# Exploring antibody swaps against a RovC-like domain

The target is the T6SS transcription factor RovC-like DNA binding domain-containing protein from Alphaproteobacteria.

Target sequence: MGQAIQAFLDKPPPGDTLTSYDREHMKLYMRLLDAERDGADWREAVRVLFGLDPDRDPVQCRSIHDAHLARAHWMTEQGYRDLVRESQRKG

Starting antibody Fv, with heavy (HC) and light (LC) chains each numbered sequentially: VH: EVQLVQSGAEVKKPGASVKVSCKASGYTFTHFSLYWVRQAPGQGLEWIGEILPSSDDTNFNEKFKSRATLTVDTSTSTAYLELSSLRSEDTAVYYCAREQSSGYWGQGTLVTVSS VL: DIQMTQSPSSLSASVGDRVTITCKASQNIDEALAWFQQKPGKAPKGLIRSADILLSGVPSRFSGSGSGTDFTLTISSLQPEDFATYYCQQQYGYPFTFGQGTKVEIK

Predicted structure:
């Protein structure tokens, strides 16, 4: 029984709207931003954060990494404000 | 602060190609996708596709996928839309935009395809 | 593809009127809807994202509501500068389709 609890899509759902996928992957986004700030190579980040082998399929691994990092940057510009707004509501 | 500046108007004959540029400034170019939208005279808005500059990944409206090419030059922070096999119905203003087109748009580039 | 249908196609109203424009999606798009204003000869200008979140610098007379398939843009007190065409756009799934637009004319 059971399948992996924490899966990731090839690309986060797009748009200027905070999604359930974003809420479930906030730690991944923060770790991607931390890795970028620390100057980590994308190959190292994809091994550590996604458990993928960039030597086996570098094009796909780069795509997955870059799509999530771009979404993480959207979170810093817009998404985290939406989370704060949600936490301030009794809804 | 975020600015998207597009190349000037173009006049083309049917069957030709056009390449429109979009120079970005005021943010880290590789961090966000750029989108292309067009508007034929007197008509509504039509989403063409997007490109993520860091990986060159694209997504297209299927209507344009066979004729449109999206590229970037990260050294100049510039995105390009190339549309081939032009027809008169491709006459439109072409816009680039950032962040799913909600907040930051270029000024538009008129492409006229005269028969 | 997700179809977006706006109502009405055009309207005339007086300064000070409350104006309501609707947008319907052909399937659930959650709150992934944006509203744009476009004046003749200009690029579209974003007004609202995520159905109800005003973009920076947008006057508070503009508001948005809805989720799922039915969405509304409201201008609480129409001003002369609000003469424009308004578009909705779904951002739920590719391709990001627009409604056909609503032209607002001031009497």
């Amino acid at each position: 029984m059971g399948q992996a609890i924490q899966a990731f899509l090839d690309k986060p759902p797009p748009g200027d709207t905070l999604t359930s996928y974003d809420r479930e992957h906030m730690k991944l986004y923060m770790r991607l931003l931390d890795a970028e700030r620390d100057g980590a190579d994308w190959r190292e980040a994809v091994r550590v954060l996604f458990g993928l082998d960039p030597d086996r399929d570098p094009v796909q691994c780069r795509s997955i990494h870059d799509a999530h990092l771009a979404r993480a940057h959207w979170m810093t510009e817009q998404g985290y404000r939406d989370l704060v707004r949600e936490s301030q509501r009794k809804g | 602060e975020v600015q998207l500046v597009q190349s000037g108007a173009e006049v083309k004959k049917p069957g030709a190609s056009v390449k429109v540029s979009c120079k970005a400034s005021g943010y880290t170019f590789t961090h966000f996708s750029l989108y292309w939208v067009r508007q034929a005279p007197g008509q509504g808005l039509e989403w063409i596709g997007e490109i993520l500059p860091s990986s060159d990944d694209t997504n297209f409206n299927e209507k344009f996928k066979s004729r449109a090419t999206l590229t970037v030059d990260t050294s100049t922070s510039t995105a390009y839309l190339e549309l081939s096999s032009l027809r008169s119905e491709d006459t439109a203003v072409y816009y680039c935009a950032r962040e799913q087109s909600s907040g930051y748009w270029g000024q538009g580039t008129l492409v006229t395809v005269s028969s | 593809d997700i179809q977006m249908t706006q109502s009405p196609s055009s309207l005339s109203a007086s300064v000070g009127d409350r104006v309501t424009i609707t947008c319907k999606a052909s399937q659930n798009i959650d709150e992934a809807l944006a509203w744009f204003q476009q004046k003749p000869g200009k690029a579209p200008k974003g007004l609202i994202r995520s159905a109800d979140i005003l973009l920076s610098g947008v006057p508070s007379r503009f508001s948005g509501s809805g989720s799922g398939t039915d969405f509304t843009l409201t201008i609480s007190s129409l001003q002369p500068e609000d003469f424009a065409t308004y578009y909705c756009q779904q951002q739920y799934g590719y391709p990001f389709t627009f409604g056909q637009g609503t032209k607002v004319e001031i009497k």

All structures here are modeled, so every effect on binding is a prediction rather than a measurement.

## Round 1: HC Q100G

What happens when Gln100, in HC CDR3, loses its side chain?

Result: Predicted affinity increases. The glutamine rests against target Gly15 and Asp16, whereas the glycine makes a backbone hydrogen bond to target Trp74. Glycine's small size and flexibility may let the loop's main chain approach the target helix. This variant becomes the parent sequence, the basis for further swaps and comparisons.

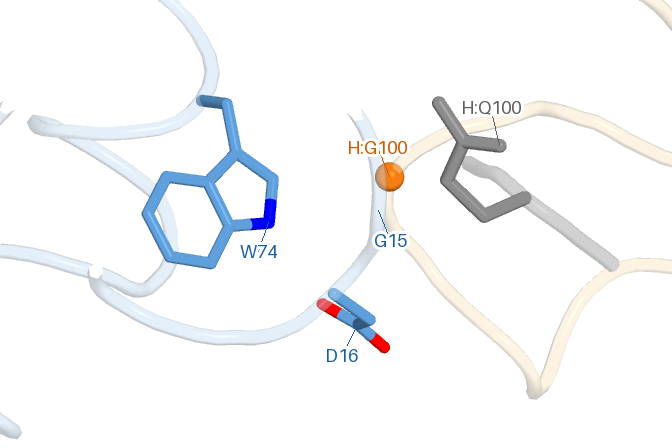
HC Q100G near target Gly15, Asp16 and Trp74, with the old binder laid onto the new pose (old side chain gray, new orange, target blue). Only one of the repeated predictions is pictured each time, with dashes for its possible hydrogen bonds; a bond that most other predictions lack is treated as absent in the text.

## Round 2: HC E99A/G100D

Can the acidic side chain in this loop move one position along?

Result: The pair is predicted to be severely damaging. In the parent sequence, HC Glu99 grazes target Pro14 and Gly15, and HC Gly100 bonds to target Trp74. The variant cannot be placed reliably on the target. Aspartate might crowd the glycine's niche or repel target Asp16, though losing the glutamate could also matter.

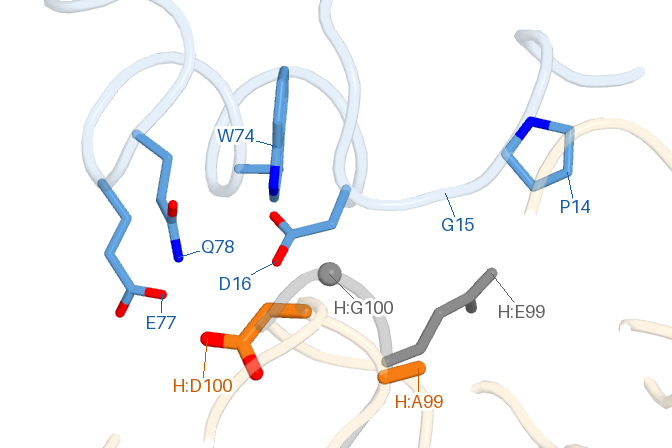
HC E99A/G100D laid onto the earlier pose, near target Pro14, Gly15, Asp16 and Trp74.

## Round 3: HC N59D/R98H

How does the antibody fare with aspartate in HC CDR2 and histidine replacing an HC CDR3 arginine?

Result: Predicted affinity decreases sharply. HC Asp59 forms a salt bridge with target Lys11, which the asparagine only brushes, and LC Ala32 and Phe96 gain contact with target Thr17 and Gly15, respectively. However, HC Arg98's salt bridge to target Glu77 disappears, and the shorter, mostly neutral histidine finds no stable partner. That loss plausibly outweighs the gains.

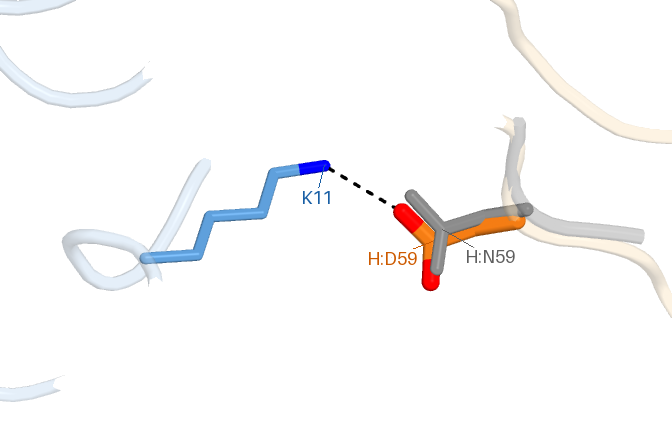
HC N59D beside target Lys11.

## Round 4: HC L52Y/S102N

Is there room for larger side chains in both HC CDR2 and CDR3?

Result: The combination is computed to be highly unfavorable. HC Leu52 normally lies against target Asp66 and Ala70, while HC Ser102 hydrogen-bonds to target Asp16 through both backbone and side chain. With the swaps, no dependable binding arrangement emerges. Tyrosine may be too bulky for the helix surface, or asparagine may upset the bonding geometry.

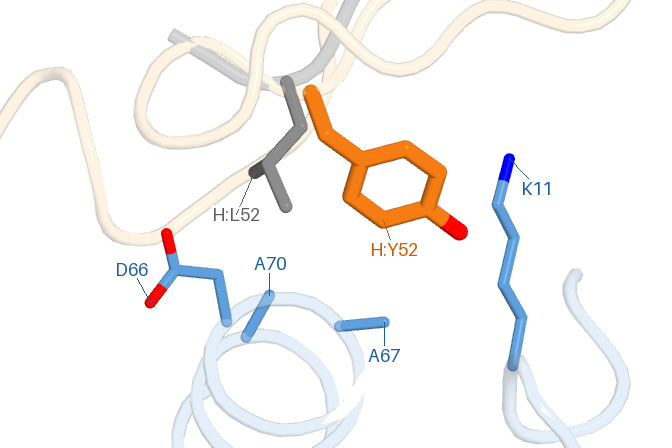
HC L52Y near target Asp66, Ala67 and Ala70.

## Round 5: HC F32L/S101E

What follows from removing a ring in HC CDR1 and adding an acid in HC CDR3?

Result: There is a large decrease in predicted affinity. HC Phe32 spans target His73, Trp74 and Glu77, but leucine retains only Trp74. HC Ser101 hydrogen-bonds to target Gln78, whereas glutamate merely skims Gln78 and Asp16. HC His31 also loses its bond to target Glu36, although HC Gly100 gains a backbone bond to Asp16. Reduced packing and a poorly placed negative charge could both contribute.

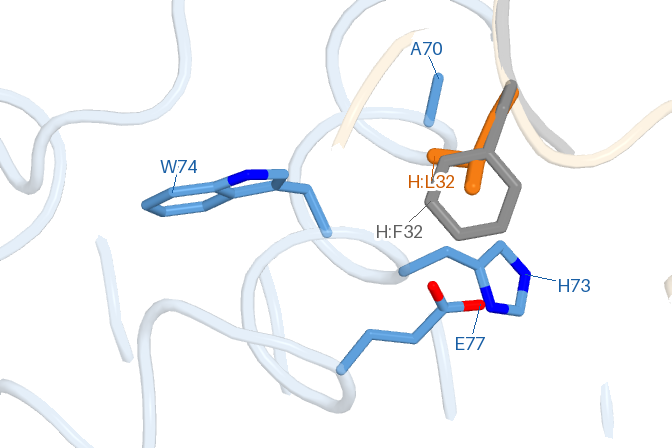
HC F32L near target His73, Trp74 and Glu77.

## Round 6: HC N59Q/S102T

Does it matter if an HC CDR2 amide and an HC CDR3 alcohol each grow by one carbon?

Result: The pair is predicted to be advantageous and joins the parent sequence. HC Gln59 stays at the fringe of target Lys11, and HC Thr102 preserves serine's backbone and side-chain bonds to target Asp16. These unchanged contacts do not explain the gain. Branched threonine might steady the loop, but neither swap is tested alone.

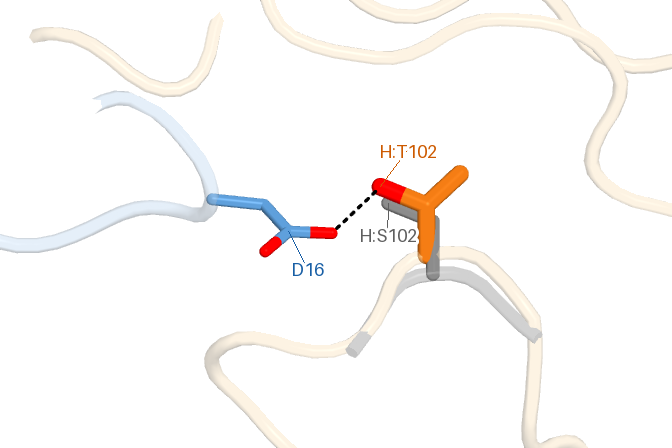
HC S102T beside target Asp16.

## Round 7: LC E31T/R49I

What is the effect of neutralizing Glu31 in LC CDR1 and Arg49 in the LC framework?

Result: The swaps are computed to be strongly unfavorable, leaving the antibody's placement uncertain. LC Glu31 has only a faint contact with target Thr17 to lose. LC Arg49, however, lies against target Asp16 and Gln78, hydrogen-bonds to the Asp16 backbone and to Gln78, and forms a salt bridge with target Asp82. Isoleucine's side chain cannot supply those polar interactions, making it the likelier cause.

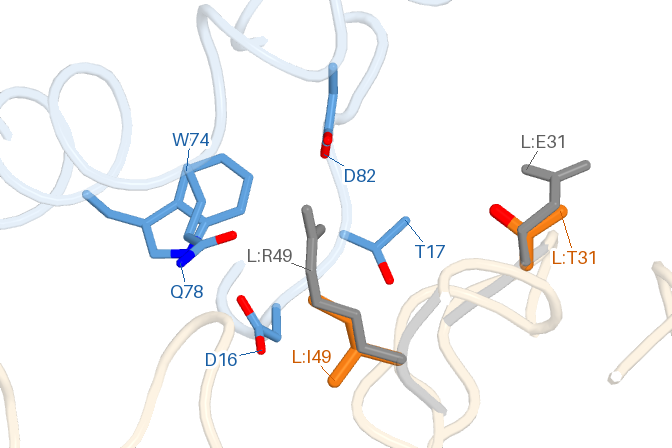
LC E31T/R49I laid onto the earlier pose, near target Asp16, Thr17, Gln78 and Asp82.

## Round 8: LC L33H

How does histidine compare with Leu33 in LC CDR1?

Result: It is predicted to be tolerated, with no clear gain, and the parent sequence stays. Both residues make only marginal contact with target Thr17, so the target probably senses little of the added polarity.

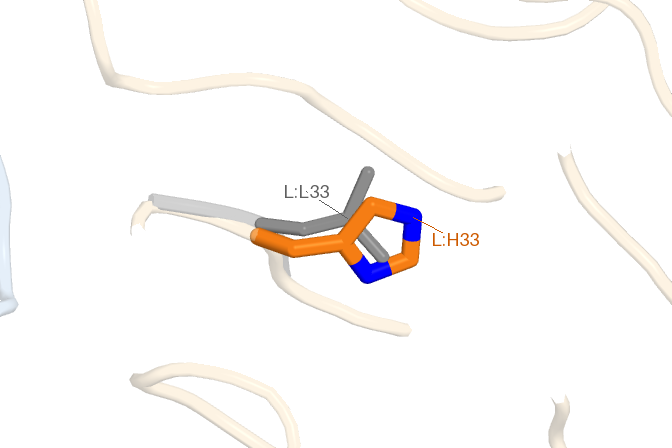
LC L33H, with no target residue close enough to draw.

## Round 9: LC L33Q

What about a flexible amide at the same position?

Result: Predicted affinity is essentially unchanged, and the swap is not kept. Like leucine, glutamine only grazes target Thr17. LC Gln91 picks up contact with target Gly15, without evident benefit. LC position 33 appears to contribute little directly.

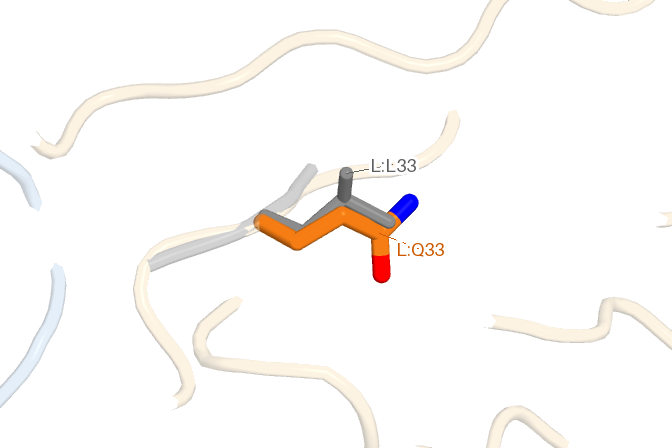
LC L33Q, with no target residue within drawing range.

## Round 10: HC R98N

Can a neutral amide stand in for Arg98 of HC CDR3?

Result: This single swap is predicted to be very damaging. Arginine forms a salt bridge with target Glu77, whereas the asparagine variant has no trustworthy bound structure. Asparagine lacks both the reach and the charge. Together with the histidine variant in round 3, this suggests that the site needs a long, positive side chain.

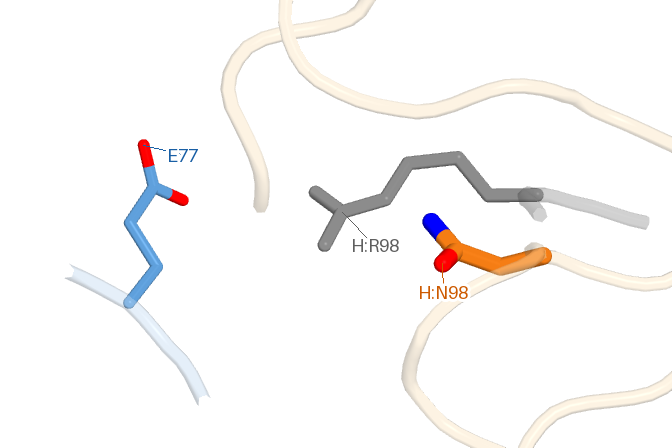
HC R98N near target Glu77.

## Round 11: HC Y104L/LC L33H

What happens when leucine at the end of HC CDR3 accompanies the histidine from round 8?

Result: The combination is computed to be favorable, and both swaps enter the parent sequence. HC Tyr104 brushes target Glu77, while leucine has no persistent target contact. LC position 33 remains marginal to target Thr17. Because LC L33H alone is neutral, the gain probably comes from HC Y104L or from the pairing. The contacts do not reveal why.

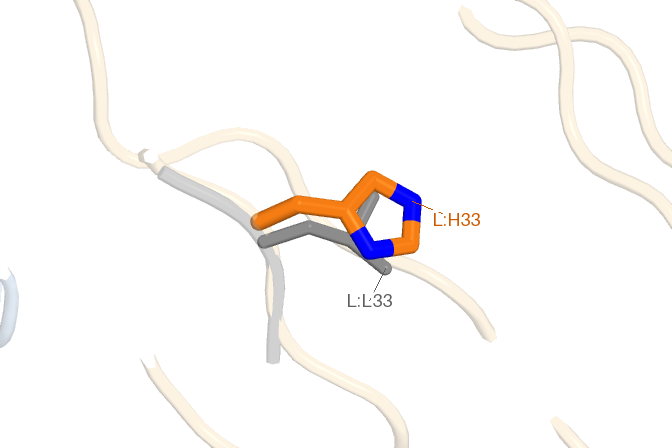
LC L33H, again shown without target residues because none is near enough.

## Round 12: HC D57N

Does Asp57 in HC CDR2 need its charge?

Result: Asparagine is predicted to be tolerated, with no advantage, so aspartate stays. Both sit against target Ser63 and hydrogen-bond to it. A serine hydroxyl can pair with either an amide or a carboxylate, so charge seems dispensable here.

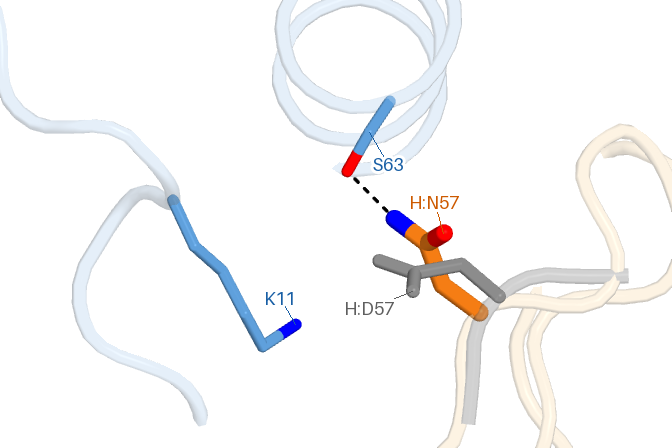
HC D57N near target Lys11 and Ser63.

## Round 13: LC R49S/I53Q

How do serine at framework position 49 and glutamine in LC CDR2 affect the complex?

Result: Predicted affinity decreases steeply, and the model cannot settle on a binding mode. In the current parent sequence, LC Arg49 forms salt bridges with both target Asp16 and Asp82, despite lying near the positive target Arg85. LC Ile53 only skims Asp82 and Arg85. Serine is polar but probably too short, and lacks the charge, to replace the arginine, although the glutamine's share is unknown.

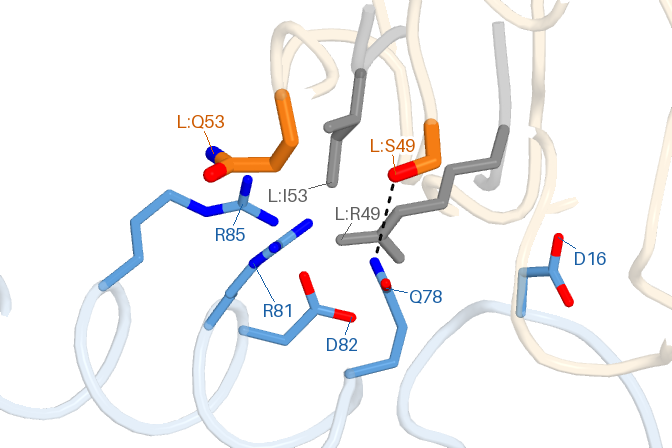
LC R49S/I53Q near target Asp16, Gln78, Asp82 and Arg85.

## Round 14: LC A32Q/Q91K

What do glutamine in LC CDR1 and lysine in LC CDR3 bring to the target's Pro14–Thr17 loop?

Result: They are computed to be markedly unfavorable. LC Gln32 bonds to the target Pro14 backbone and presses against Thr17, which alanine only grazes. LC Lys91 trades glutamine's bond to the target Asp16 backbone for contact with Gly15 and Asp16, including a salt bridge to the latter. LC Ser50 gains hydrogen bonds to the Asp16 backbone and Thr17, and LC Tyr94 to target Lys11.

Meanwhile, LC Arg49 loses its salt bridge to Asp16. The lysine may compete with it, or the larger residues may strain the fit. Extra contacts need not mean a better design.

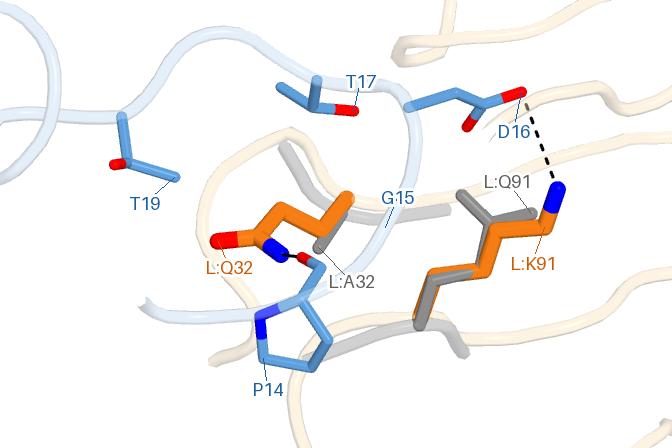
LC A32Q/Q91K near target Pro14, Gly15, Asp16 and Thr17.

## Round 15: HC L52F/LC R49T

Can phenylalanine in HC CDR2 be combined with threonine in the LC framework?

Result: The pair is predicted to be highly damaging, with no credible docking arrangement. It alters both HC Leu52, which covers target Asp66 and Ala70, and LC Arg49, which links target Asp16, Gln78 and Asp82. Every variant lacking this arginine fares badly, as do both with a ring at HC position 52, but each carries a second swap that could share responsibility.

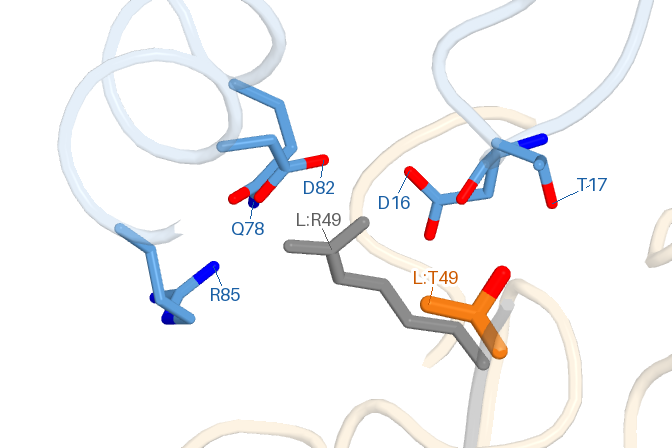
LC R49T laid onto the earlier pose, near target Asp16, Gln78 and Asp82.

## Round 16: LC F96Y

What does a hydroxyl add to Phe96 in LC CDR3?

Result: Predicted affinity holds about level, so phenylalanine remains. Tyrosine keeps the ring contact with target Pro14 and adds a hydrogen bond to the target Gly15 backbone. That bond may only repay the cost of displacing water.

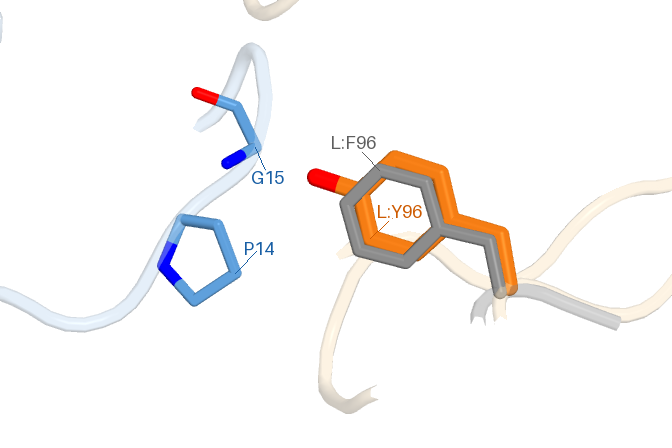
LC F96Y beside target Pro14 and Gly15.

## Round 17: HC D57K

What if the charge at position 57 in HC CDR2 is reversed?

Result: Lysine is predicted to be tolerated, though it offers no gain and is not adopted. Aspartate's hydrogen bond and close fit to target Ser63 give way to a glancing contact. With negative, neutral and positive residues performing alike, this interaction appears optional.

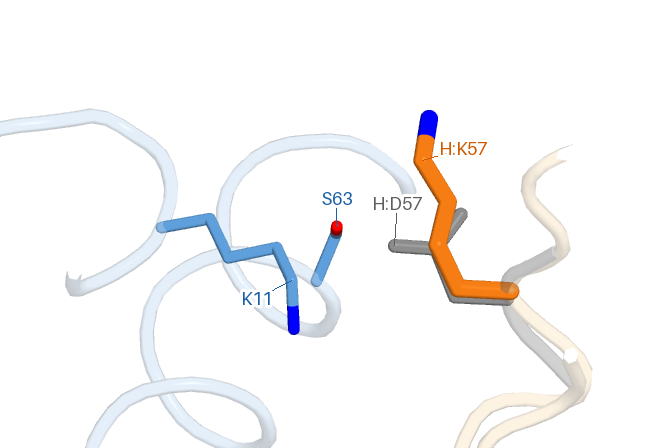
HC D57K near target Lys11 and Ser63.

## Round 18: HC H31N/Q59N

How does asparagine perform at position 31 in HC CDR1 when it also returns to position 59 in HC CDR2?

Result: The pair is computed to be neutral, leaving the parent sequence unchanged. HC Asn31 reproduces histidine's hydrogen bond and packing with target His73. HC position 59 remains peripheral to target Lys11, while LC Tyr94 loses contact with that lysine. This hints that HC Thr102 matters more than HC Gln59 in round 6, without proving it.

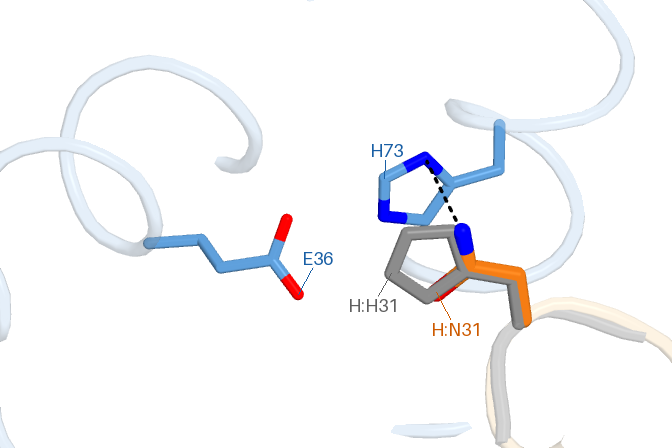
HC H31N near target Glu36 and His73.

## What the target wants from a binder

The best design comes from round 11 and carries HC N59Q/Q100G/S102T/Y104L with LC L33H. Its predicted binding is far better than the starting antibody's, and its interface is modeled with confidence.

Final sequence: VH: EVQLVQSGAEVKKPGASVKVSCKASGYTFTHFSLYWVRQAPGQGLEWIGEILPSSDDTQFNEKFKSRATLTVDTSTSTAYLELSSLRSEDTAVYYCAREGSTGLWGQGTLVTVSS VL: DIQMTQSPSSLSASVGDRVTITCKASQNIDEAHAWFQQKPGKAPKGLIRSADILLSGVPSRFSGSGSGTDFTLTISSLQPEDFATYYCQQQYGYPFTFGQGTKVEIK

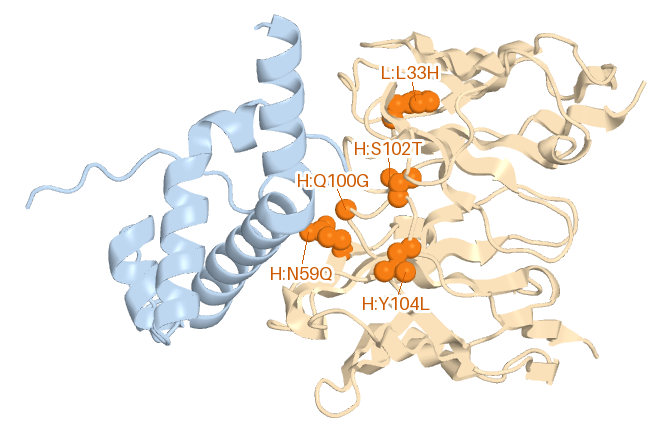
The final complex, with the target pale blue, the binder pale orange and side chains that differ from the start as orange spheres.

The predictions favor long, positive side chains facing the target's acids: HC Arg98 at Glu77 and, on less direct evidence, LC Arg49 at Asp16 and Asp82. In HC CDR3, they favor glycine at position 100, whose backbone reaches target Trp74, and a small hydroxyl residue at 102 for target Asp16. Leucine at HC position 104 is favored alongside LC His33, for reasons that remain unclear.

Against the target's helices, the best model keeps aromatic HC Phe32 over His73, Trp74 and Glu77, and aliphatic HC Leu52 over Asp66 and Ala70. LC Tyr94 and Phe96 supply rings for target Pro14. HC Glu50 pairs with target Lys11 and HC Ser54 bonds to target Arg62 and Asp66, though neither is varied.

HC position 57 and LC position 33 accept varied chemistry, and LC position 96 takes phenylalanine or tyrosine. The predictions argue against replacing either arginine. More tentatively, since the swaps come in pairs, they discourage acids at HC positions 100 and 101, rings at HC position 52, and larger side chains at LC positions 32 and 91.